Researcher: Which surface of bacterial ribosomal RNA large subunit methyltransferase E does this minibinder cover?

The target is: MKYSKVTKFFKPGMTIVDLGAAPGGWSQYAVTQIGNTGRIIACDLLPMDPIVGVDFLQGDFRDELVLKALLERVGDSKVQVVMSDMAPNMCGTPAVDIPRAMYLVELALGMARDVLAPGGSFVVKVFQGEGFDEYLREIRSLFTKVKVRKPDSSRAVRVKCIL

The starting binder is: PPRSQLRYVVALMPSPEDNLPAAPPEEDEDENDEYSDYEGATASERQILREGAELLEELDEALR

Modelled complex:
């Protein structure tokens, strides 16, 4: 584990947008890295315990009024990171689950396109499947550098054993 | 969907280029790296891309 590997990814003073933020793990770590001069604007359909430095809006990101409220919270700030962990409730049928998941990540990309400052980063969890290649192609048309990482399968097993 | 279908995508917006030179192209340094488009990336940009993907995976595992 790379605990204090200070990254160029989160830096003091950044403004970050966290979509799909609940229960708050990504925001909890990020707020410690950006310090009291930074801020996080977070959104999730699910509730999240308050975190100092995180301006949380509970709402459905598919709702245009929620998007408008998030944009108002961002205001004129220069956003350095947009990160998304949004996923639908999975029903177990790929023909339903994949399009619903792809819709959410397209909305996240739209937010990133609207608010990211020059040199900003977009990070998104996406399921491989129908639509992924087209989504990646869309990302490559909007961003100049792109990386795709497959998670290490061995980590999921260890988490189960500890809890 | 299975966890094997999960992907982390990290992308950088265009920026006013620093005077820093582009780093030489490198081979995939991570067996979990499925795709990388680093053409013209500085060493700093390459580090951001790698660290972003790795960090969020580590947080998902550690903070559940």
């Amino acid at each position: 584990m790379k605990y204090s590997k200070v990254t160029k990814f989160f830096k003091p003073g950044m403004t970050i947008v966290d979509l799909g933020a609940a229960p708050g793990g990504w925001s909890q770590y990020a707020v410690t890295q950006i310090g009291n001069t930074g801020r996080i604007i977070a959104c999730d359909l699910l509730p999240m315990d308050p975190i100092v430095g995180v301006d949380f809006l509970q709402g459905d990101f598919r709702d245009e009024l929620v998007l408008k409220a998030l944009l108002e919270r961002v205001g004129d700030s220069k956003v350095q990171v947009v990160m998304s962990d949004m996923a639908p409730n999975m029903c177990g049928t790929p023909a339903v689950d994949i399009p619903r998941a792809m819709y959410l990540v397209e909305l996240a990309l739209g937010m990133a396109r609207d608010v990211l400052a020059p040199g900003g980063s977009f990070v998104v969890k996406v399921f491989q499947g129908e639509g992924f290649d087209e989504y990646l192609r869309e990302i490559r048309s909007l961003f100049t550098k792109v990386k795709v990482r497959k998670p290490d399968s061995s980590r999921a097993v260890r988490v189960k054993c500890i809890l | 969907p299975p966890r094997s279908q999960l992907r982390y995508v990290v992308a950088l917006m265009p920026s006013p280029e620093d005077n820093l030179p582009a780093a030489p192209p490198e081979e995939d340094e991570d067996e979990n790296d499925e795709y990388s488009d680093y053409e013209g990336a500085t060493a700093s940009e390459r580090q951001i891309l790698r660290e972003g993907a790795e960090l969020l995976e580590e947080l998902d595992e550690a903070l559940r």

Modeller: It covers a set of beta strands rich in lysine and arginine, and the helices beside them. Binder residues 6 to 13 form a strand that pairs with the target's backbone at Phe122 to Val126 and Lys145 to Arg149. An acidic binder loop runs along target Lys147 and Arg149, and a binder helix lies against target Phe9, Trp26 and Tyr29. All structures and binding effects here are computed, not measured. Each variant is compared with the reference, the best design so far.

Researcher: What does Glu54Gln do? That binder helix glutamate rests against target Arg149.

Modeller: Computed binding is essentially unchanged, so the starting design remains the reference. Glutamine touches the same arginine, which suggests that this contact does not need a charge.

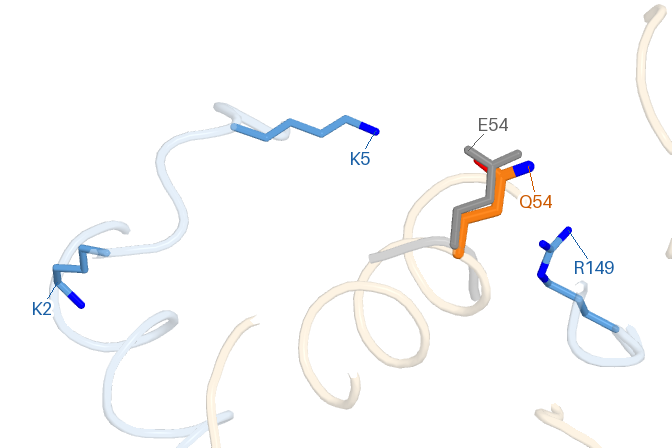
Glu54Gln, with the old side chain in gray, the new in orange, and target Lys2, Lys5 and Arg149 in blue. The close-ups each come from a single predicted structure, whose polar contacts are dashed; only those that persist from model to model count as bonds in the text.

Researcher: And Leu56Asn, where the helix meets target Trp26 and Val123?

Modeller: Predicted affinity decreases sharply, and leucine stays. The variant has no reliable bound structure, but a short polar amide is probably a poor partner for that hydrophobic patch.

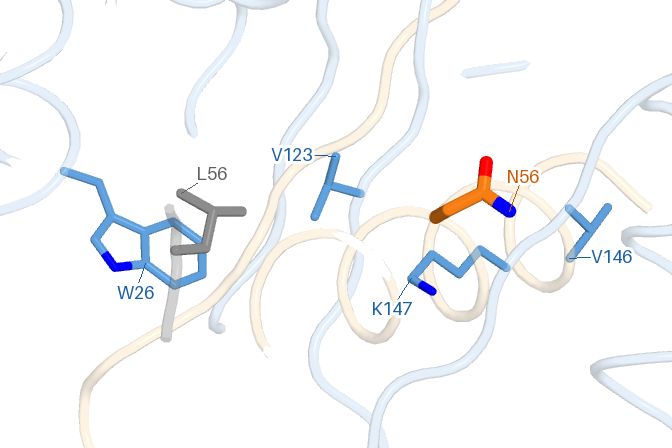
Leu56Asn laid onto the reference pose, with target Trp26 and Val123.

Researcher: Just before the strand, binder Gln5 makes a backbone hydrogen bond with target Gln128. What about Gln5His?

Modeller: The predicted effect is neutral, and the reference stands. Histidine keeps the bond, as expected of a contact between main chains.

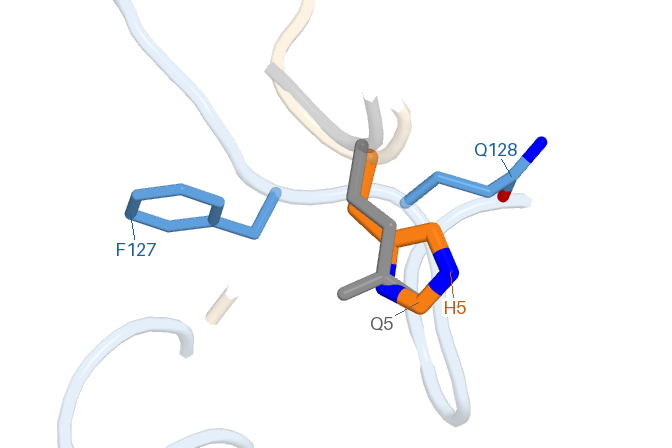
Gln5His beside target Phe127 and Gln128.

Researcher: Take Ala11Glu/Leu49Trp/Glu58Gln. In the strand, Ala11 pairs with target Phe122 and touches Phe143. In the helix, Leu49 lies on target Lys145 and Lys147, and Glu58 grazes target Arg155.

Modeller: This comes out far behind in the prediction, with no dependable placement. A charge among phenylalanines or an oversized tryptophan could be responsible, but the replacements cannot be judged separately.

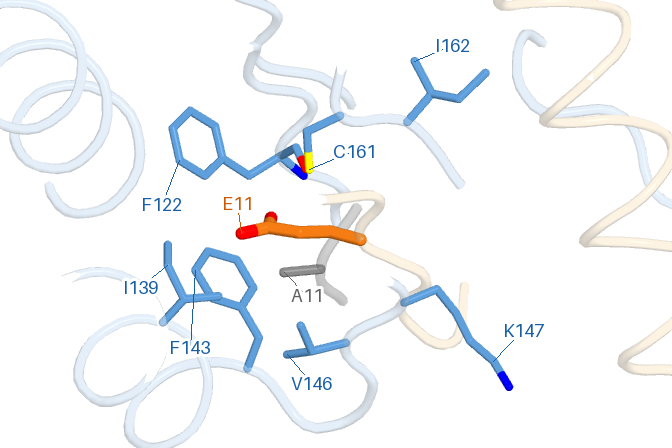
Ala11Glu among target Phe122, Ile139 and Phe143.

Researcher: How does Leu63Tyr fare? This leucine, at the end of the helix, contacts target Gly25.

Modeller: Computed binding goes up, and this variant becomes the reference. Tyrosine keeps that contact, reaches target Lys2 and Tyr3, and hydrogen bonds to the latter's backbone. Its longer ring and hydroxyl seem to engage surface that leucine cannot.

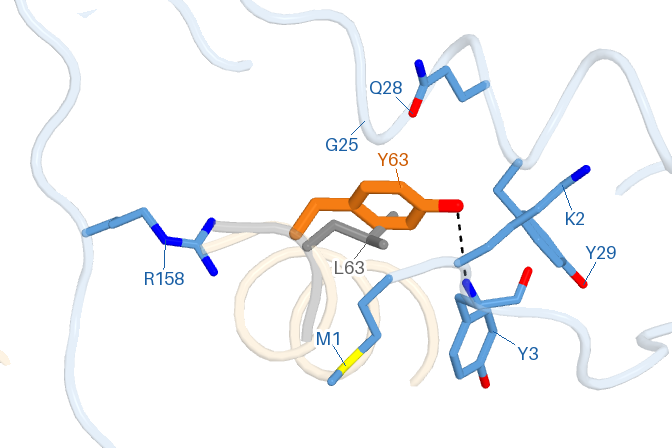
Leu63Tyr with target Lys2, Tyr3 and Gly25.

Researcher: What of Asp33Trp/Glu57Ala/Glu58Phe? Loop residue Asp33 forms a salt bridge with target Lys147. Binder Glu57 bridges to target Arg149 and Arg155, and binder Glu58 now hydrogen bonds to target Tyr3.

Modeller: The combination is computed to be strongly unfavorable and is dropped. Its bound arrangement is uncertain. Removing three acids beside a basic surface may cost too much, though no single loss is shown to matter.

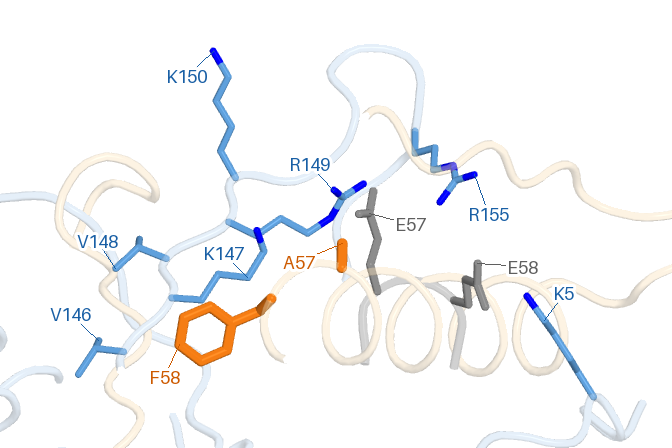
Glu57Ala and Glu58Phe laid onto the reference pose, near target Arg149 and Arg155.

Researcher: And Tyr8Thr/Leu12Asn/Ser36Gln? In the strand, Tyr8 lies against target Lys125 and Pro151, and Leu12 against target Ser121 and Lys145. Binder loop residue Ser36 only brushes target Val146.

Modeller: Computed binding goes down steeply, so the reference holds. No credible complex emerges. The smaller strand side chains may give up packing that supports the backbone pairing, but neither is examined alone.

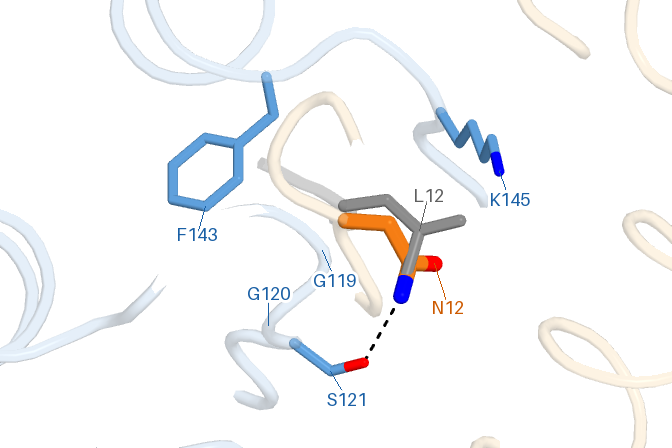
Leu12Asn near target Ser121, Phe143 and Lys145.

Researcher: Consider Tyr38Trp/Glu57Phe/Glu61Gln. Loop residue Tyr38 hydrogen bonds to target Lys147, Glu57 has its arginine salt bridges, and Glu61, a helical turn later, bridges to target Arg155.

Modeller: It comes out about level in the prediction and is not kept. Phenylalanine lies against target Arg149, Pro151 and Asp152, while tryptophan and glutamine make only glancing contact. Ring packing may offset the lost polar bonds, or those bonds may contribute little.

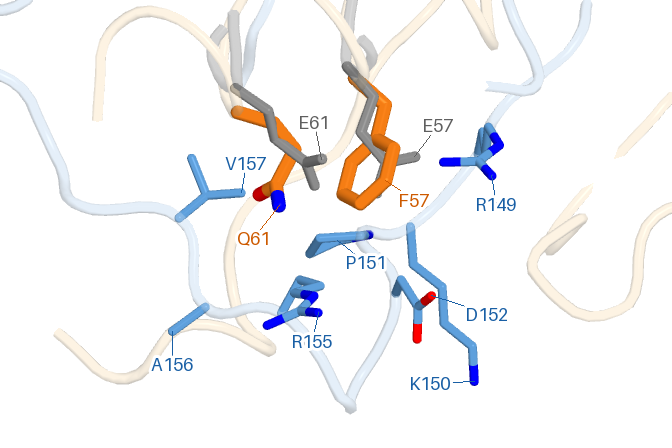
Glu57Phe and Glu61Gln with target Arg149, Pro151, Asp152 and Arg155.

Researcher: What happens with Glu39Gly/Glu45Gln? Both glutamates, one in the loop and one in the helix, scarcely reach target Lys145.

Modeller: Predicted affinity increases, and both replacements join the reference. Gln45 now packs against that lysine, while Gly39 stays marginal. Farther away, binder Met13 and Ser15 pick up target Pro118 as binder Pro16 releases it. A more flexible loop might let the binder settle differently, but the credit belongs to the pair.

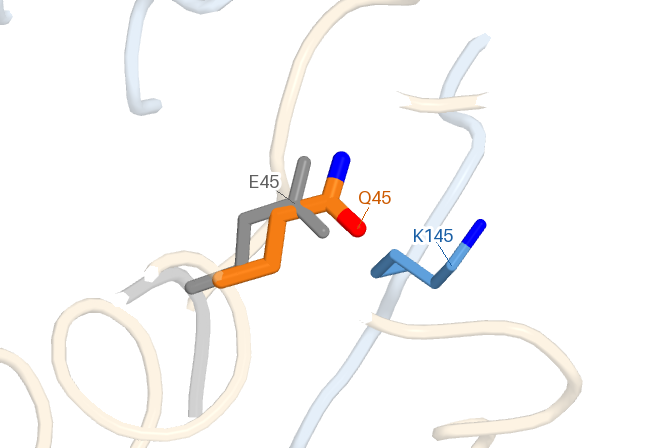
Glu45Gln beside target Lys145.

Researcher: What about Leu56Met, at the leucine touching target Trp26 and Val123?

Modeller: The predicted effect is strongly negative, and leucine is retained. There is no trustworthy structure to explain why. Methionine is also hydrophobic, so that property alone seems insufficient in this background.

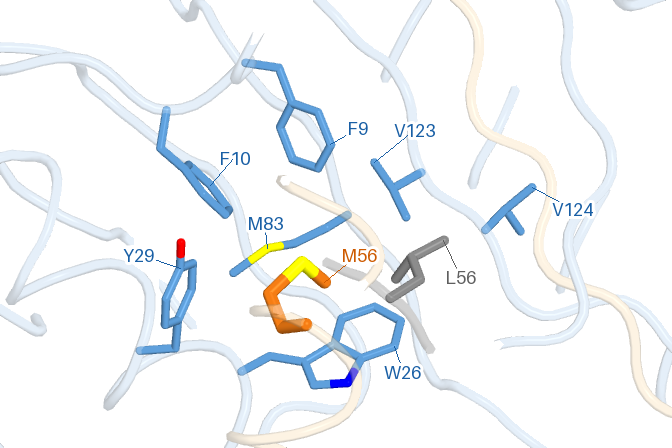
Leu56Met among target Trp26, Val123 and Val124.

Researcher: And Pro1Leu/Val9Ile/Arg64Phe? The terminal Pro1 touches target Met90 and Phe127, strand residue Val9 sits against target Val124 and Val148, and Arg64 at the other terminus forms a salt bridge with target Asp85.

Modeller: This falls far behind the reference in the prediction, and its position on the target is unresolved. Crowding at the strand and loss of the salt bridge are both plausible causes.

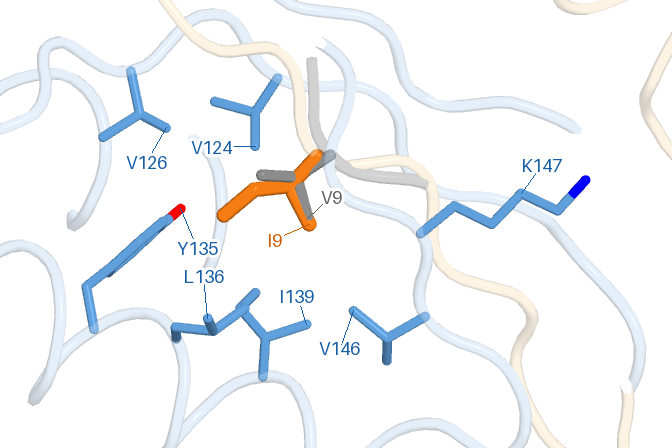
Val9Ile with target Val124, Leu136 and Ile139.

Researcher: How about Ser15Lys/Ile48Met/Leu49Glu? Loop residue Ser15 touches target Pro118. In the helix, Ile48 meets target Phe9, and Leu49 covers target Lys145 to Lys147.

Modeller: Predicted affinity decreases greatly, and nothing is carried forward. New contacts cannot be assigned. Glutamate might seem suited to lysines, but leucine probably packs on their hydrocarbon stems, which an acid would do poorly. The other replacements may also contribute.

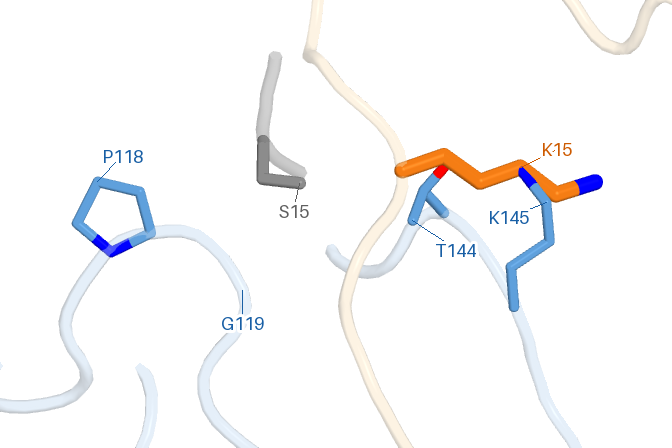
Ser15Lys laid onto the reference pose, near target Pro118 and Gly119.

Researcher: What does Gly40Tyr/Asp60Ile do? Loop residue Gly40 skims target Lys145. Helix residue Asp60 forms a salt bridge with target Lys125, close to the like charge of target Asp85.

Modeller: Computed binding goes down a long way, leaving the reference in place. The binder shifts: Ile60 moves onto target Phe9 and Phe10, Tyr40 finds no lasting partner, and binder Val9 and Leu12 lose packing. The salt bridge may help position the helix, although the tyrosine could also drive the shift.

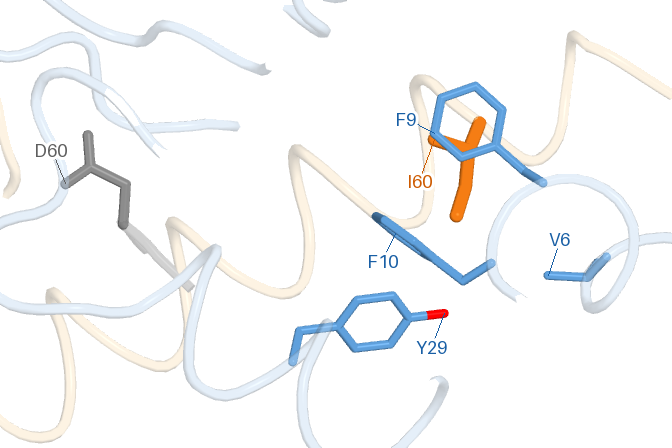
Asp60Ile, with the old binder laid onto the new pose, near target Phe9, Phe10 and Tyr29.

Researcher: And Glu54Asp? In the current reference, that helix glutamate has no consistent target partner.

Modeller: It is computed to be highly unfavorable, so glutamate stays. No clear binding mode results, and the contacts do not explain the loss.

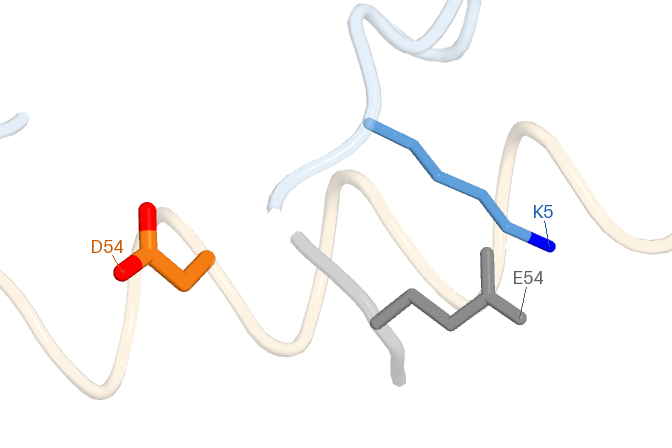
Glu54Asp laid onto the reference pose, with target Lys5.

Researcher: Binder loop residue Asp30 forms a salt bridge with target Arg149. What follows from Asp30Ser?

Modeller: The predicted effect is large and negative, and the variant is set aside. Its placement is uncertain, but serine cannot supply the charge that may tether this loop in the reference.

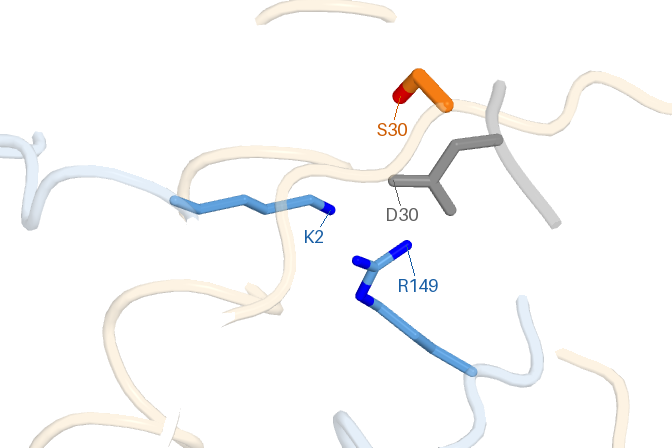
Asp30Ser laid onto the reference pose, with target Lys2 and Arg149.

Researcher: What about Tyr8Phe/Asp18Tyr? Tyr8 contacts target Lys125 and Pro151. Binder loop residue Asp18 hydrogen bonds to target Thr144 and bridges to Lys145.

Modeller: Predicted affinity decreases markedly, and neither is kept. Without a reliable complex, I can only suggest that the lost hydroxyl, the lost loop charge or both matter.

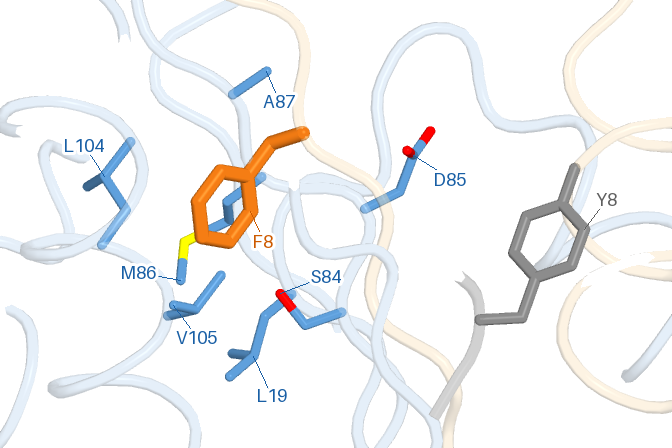
Tyr8Phe laid onto the reference pose, near target Ser84, Asp85 and Met86.

Researcher: And Tyr8Phe/Asn32Tyr/Glu34Tyr? Besides the same strand tyrosine, this changes loop residues Asn32 and Glu34, whose backbones bond to target Lys150 and Val148, respectively.

Modeller: It comes out far behind in the prediction, with no well-defined pose, and the reference is unchanged. Tyr8Phe is suspect because it recurs, but two bulky rings could equally disturb the loop.

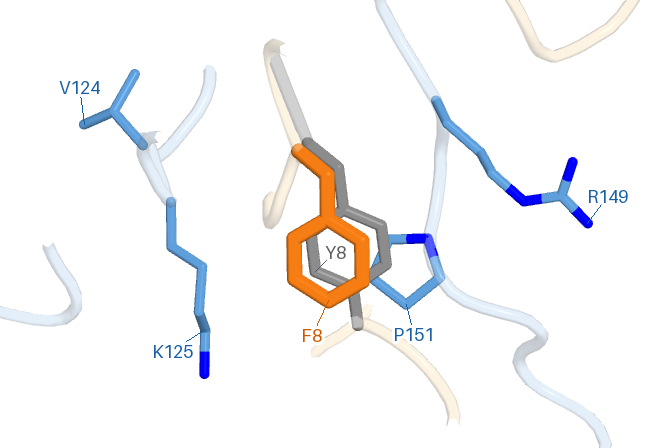
Tyr8Phe with target Lys125, Arg149 and Pro151.

Researcher: How does Leu49Met do, where the helix lies over target Lys145, Val146 and Lys147?

Modeller: Computed binding goes down heavily, and leucine remains. Methionine's contacts cannot be established. Leucine's compact, branched shape may fit this spot, which would also agree with the variants carrying tryptophan or glutamate here.

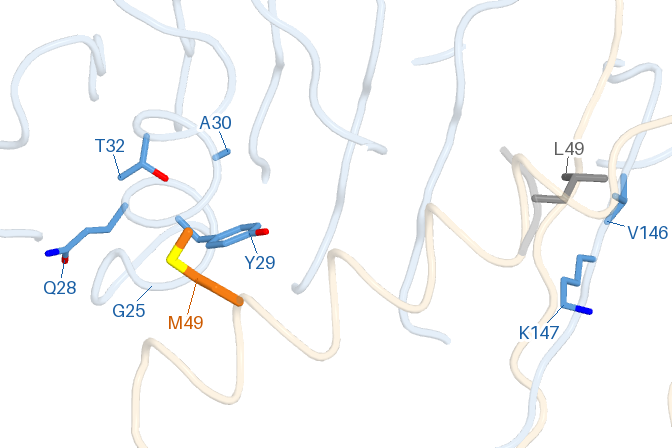
Leu49Met laid onto the reference pose, with target residues including Val146 and Lys147.

Researcher: What about Glu54Asp/Leu56Met/Ala62Arg? All are in the helix. Leu56 touches target Trp26 and Val123, while Glu54 and Ala62 have no stable partners.

Modeller: The predicted effect is positive, and this becomes the reference. Asp54 forms a salt bridge with target Arg149. Met56 keeps leucine's partners and adds target Val124 and Lys125, and Arg62 packs against and hydrogen bonds to target Tyr3. Yet Glu54Asp and Leu56Met are each computed to be very unfavorable alone. Perhaps arginine seats the helix in a way that suits them, but Ala62Arg is never isolated, so the gain belongs to the combination.

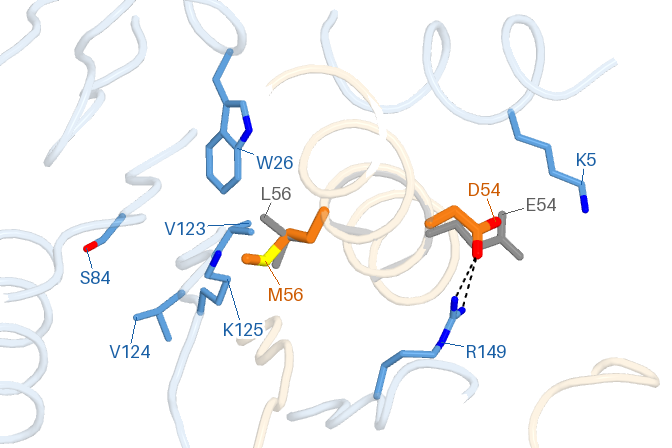
Leu56Met and Glu54Asp with target Trp26, Val123, Lys125 and Arg149.

Researcher: Which design is best overall?

Modeller: That one, which carries Glu39Gly/Glu45Gln/Glu54Asp/Leu56Met/Ala62Arg/Leu63Tyr. It comes out far ahead of the start in the prediction, with a confidently modelled interface.

Its sequence is: PPRSQLRYVVALMPSPEDNLPAAPPEEDEDENDEYSDYGGATASQRQILREGADLMEELDERYR

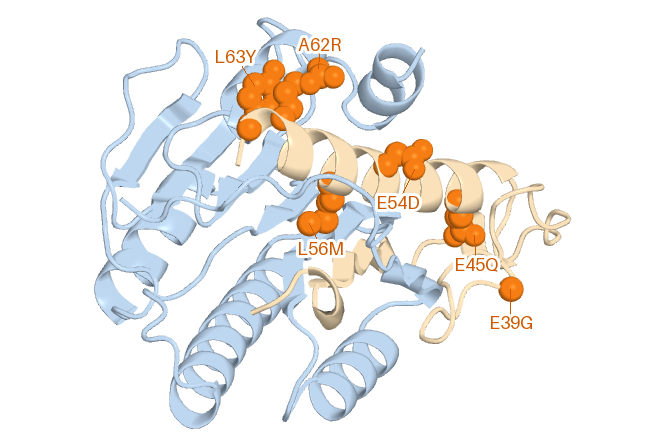
The whole final complex, with the target pale blue, the binder pale orange, and side chains that differ from the start as orange spheres.

Researcher: So what does this target want from a binder?

Modeller: The predictions favor a backbone-paired strand that retains binder Tyr8, Val9, Ala11 and Leu12, although those positions change only in combinations. Beside it, they favor loop aspartates at binder positions 18, 30 and 33, toward the target's basic Lys145, Lys147 and Arg149. Only Asp30 is examined alone, and its salt bridge is absent from the final model. Not every acid is needed, since binder Gly39 and Gln45 together are preferred to glutamates.

On the binder helix, the predictions favor leucine at 49, a fitted hydrophobic side chain at 56 against target Trp26 and Val123, aspartate at 60 facing target Lys125, and tyrosine at 63. Binder Met56 and Asp54 are favored only together with Arg62. Binder positions 5, 38, 57 and 61 tolerate some change.

The predictions argue against a small polar residue at 56, against stripping acids from the loops, and against combinations that shrink, crowd or charge the strand's packing residues. They also warn against assuming that a conservative replacement is harmless, because its computed effect here can reverse with its neighbors.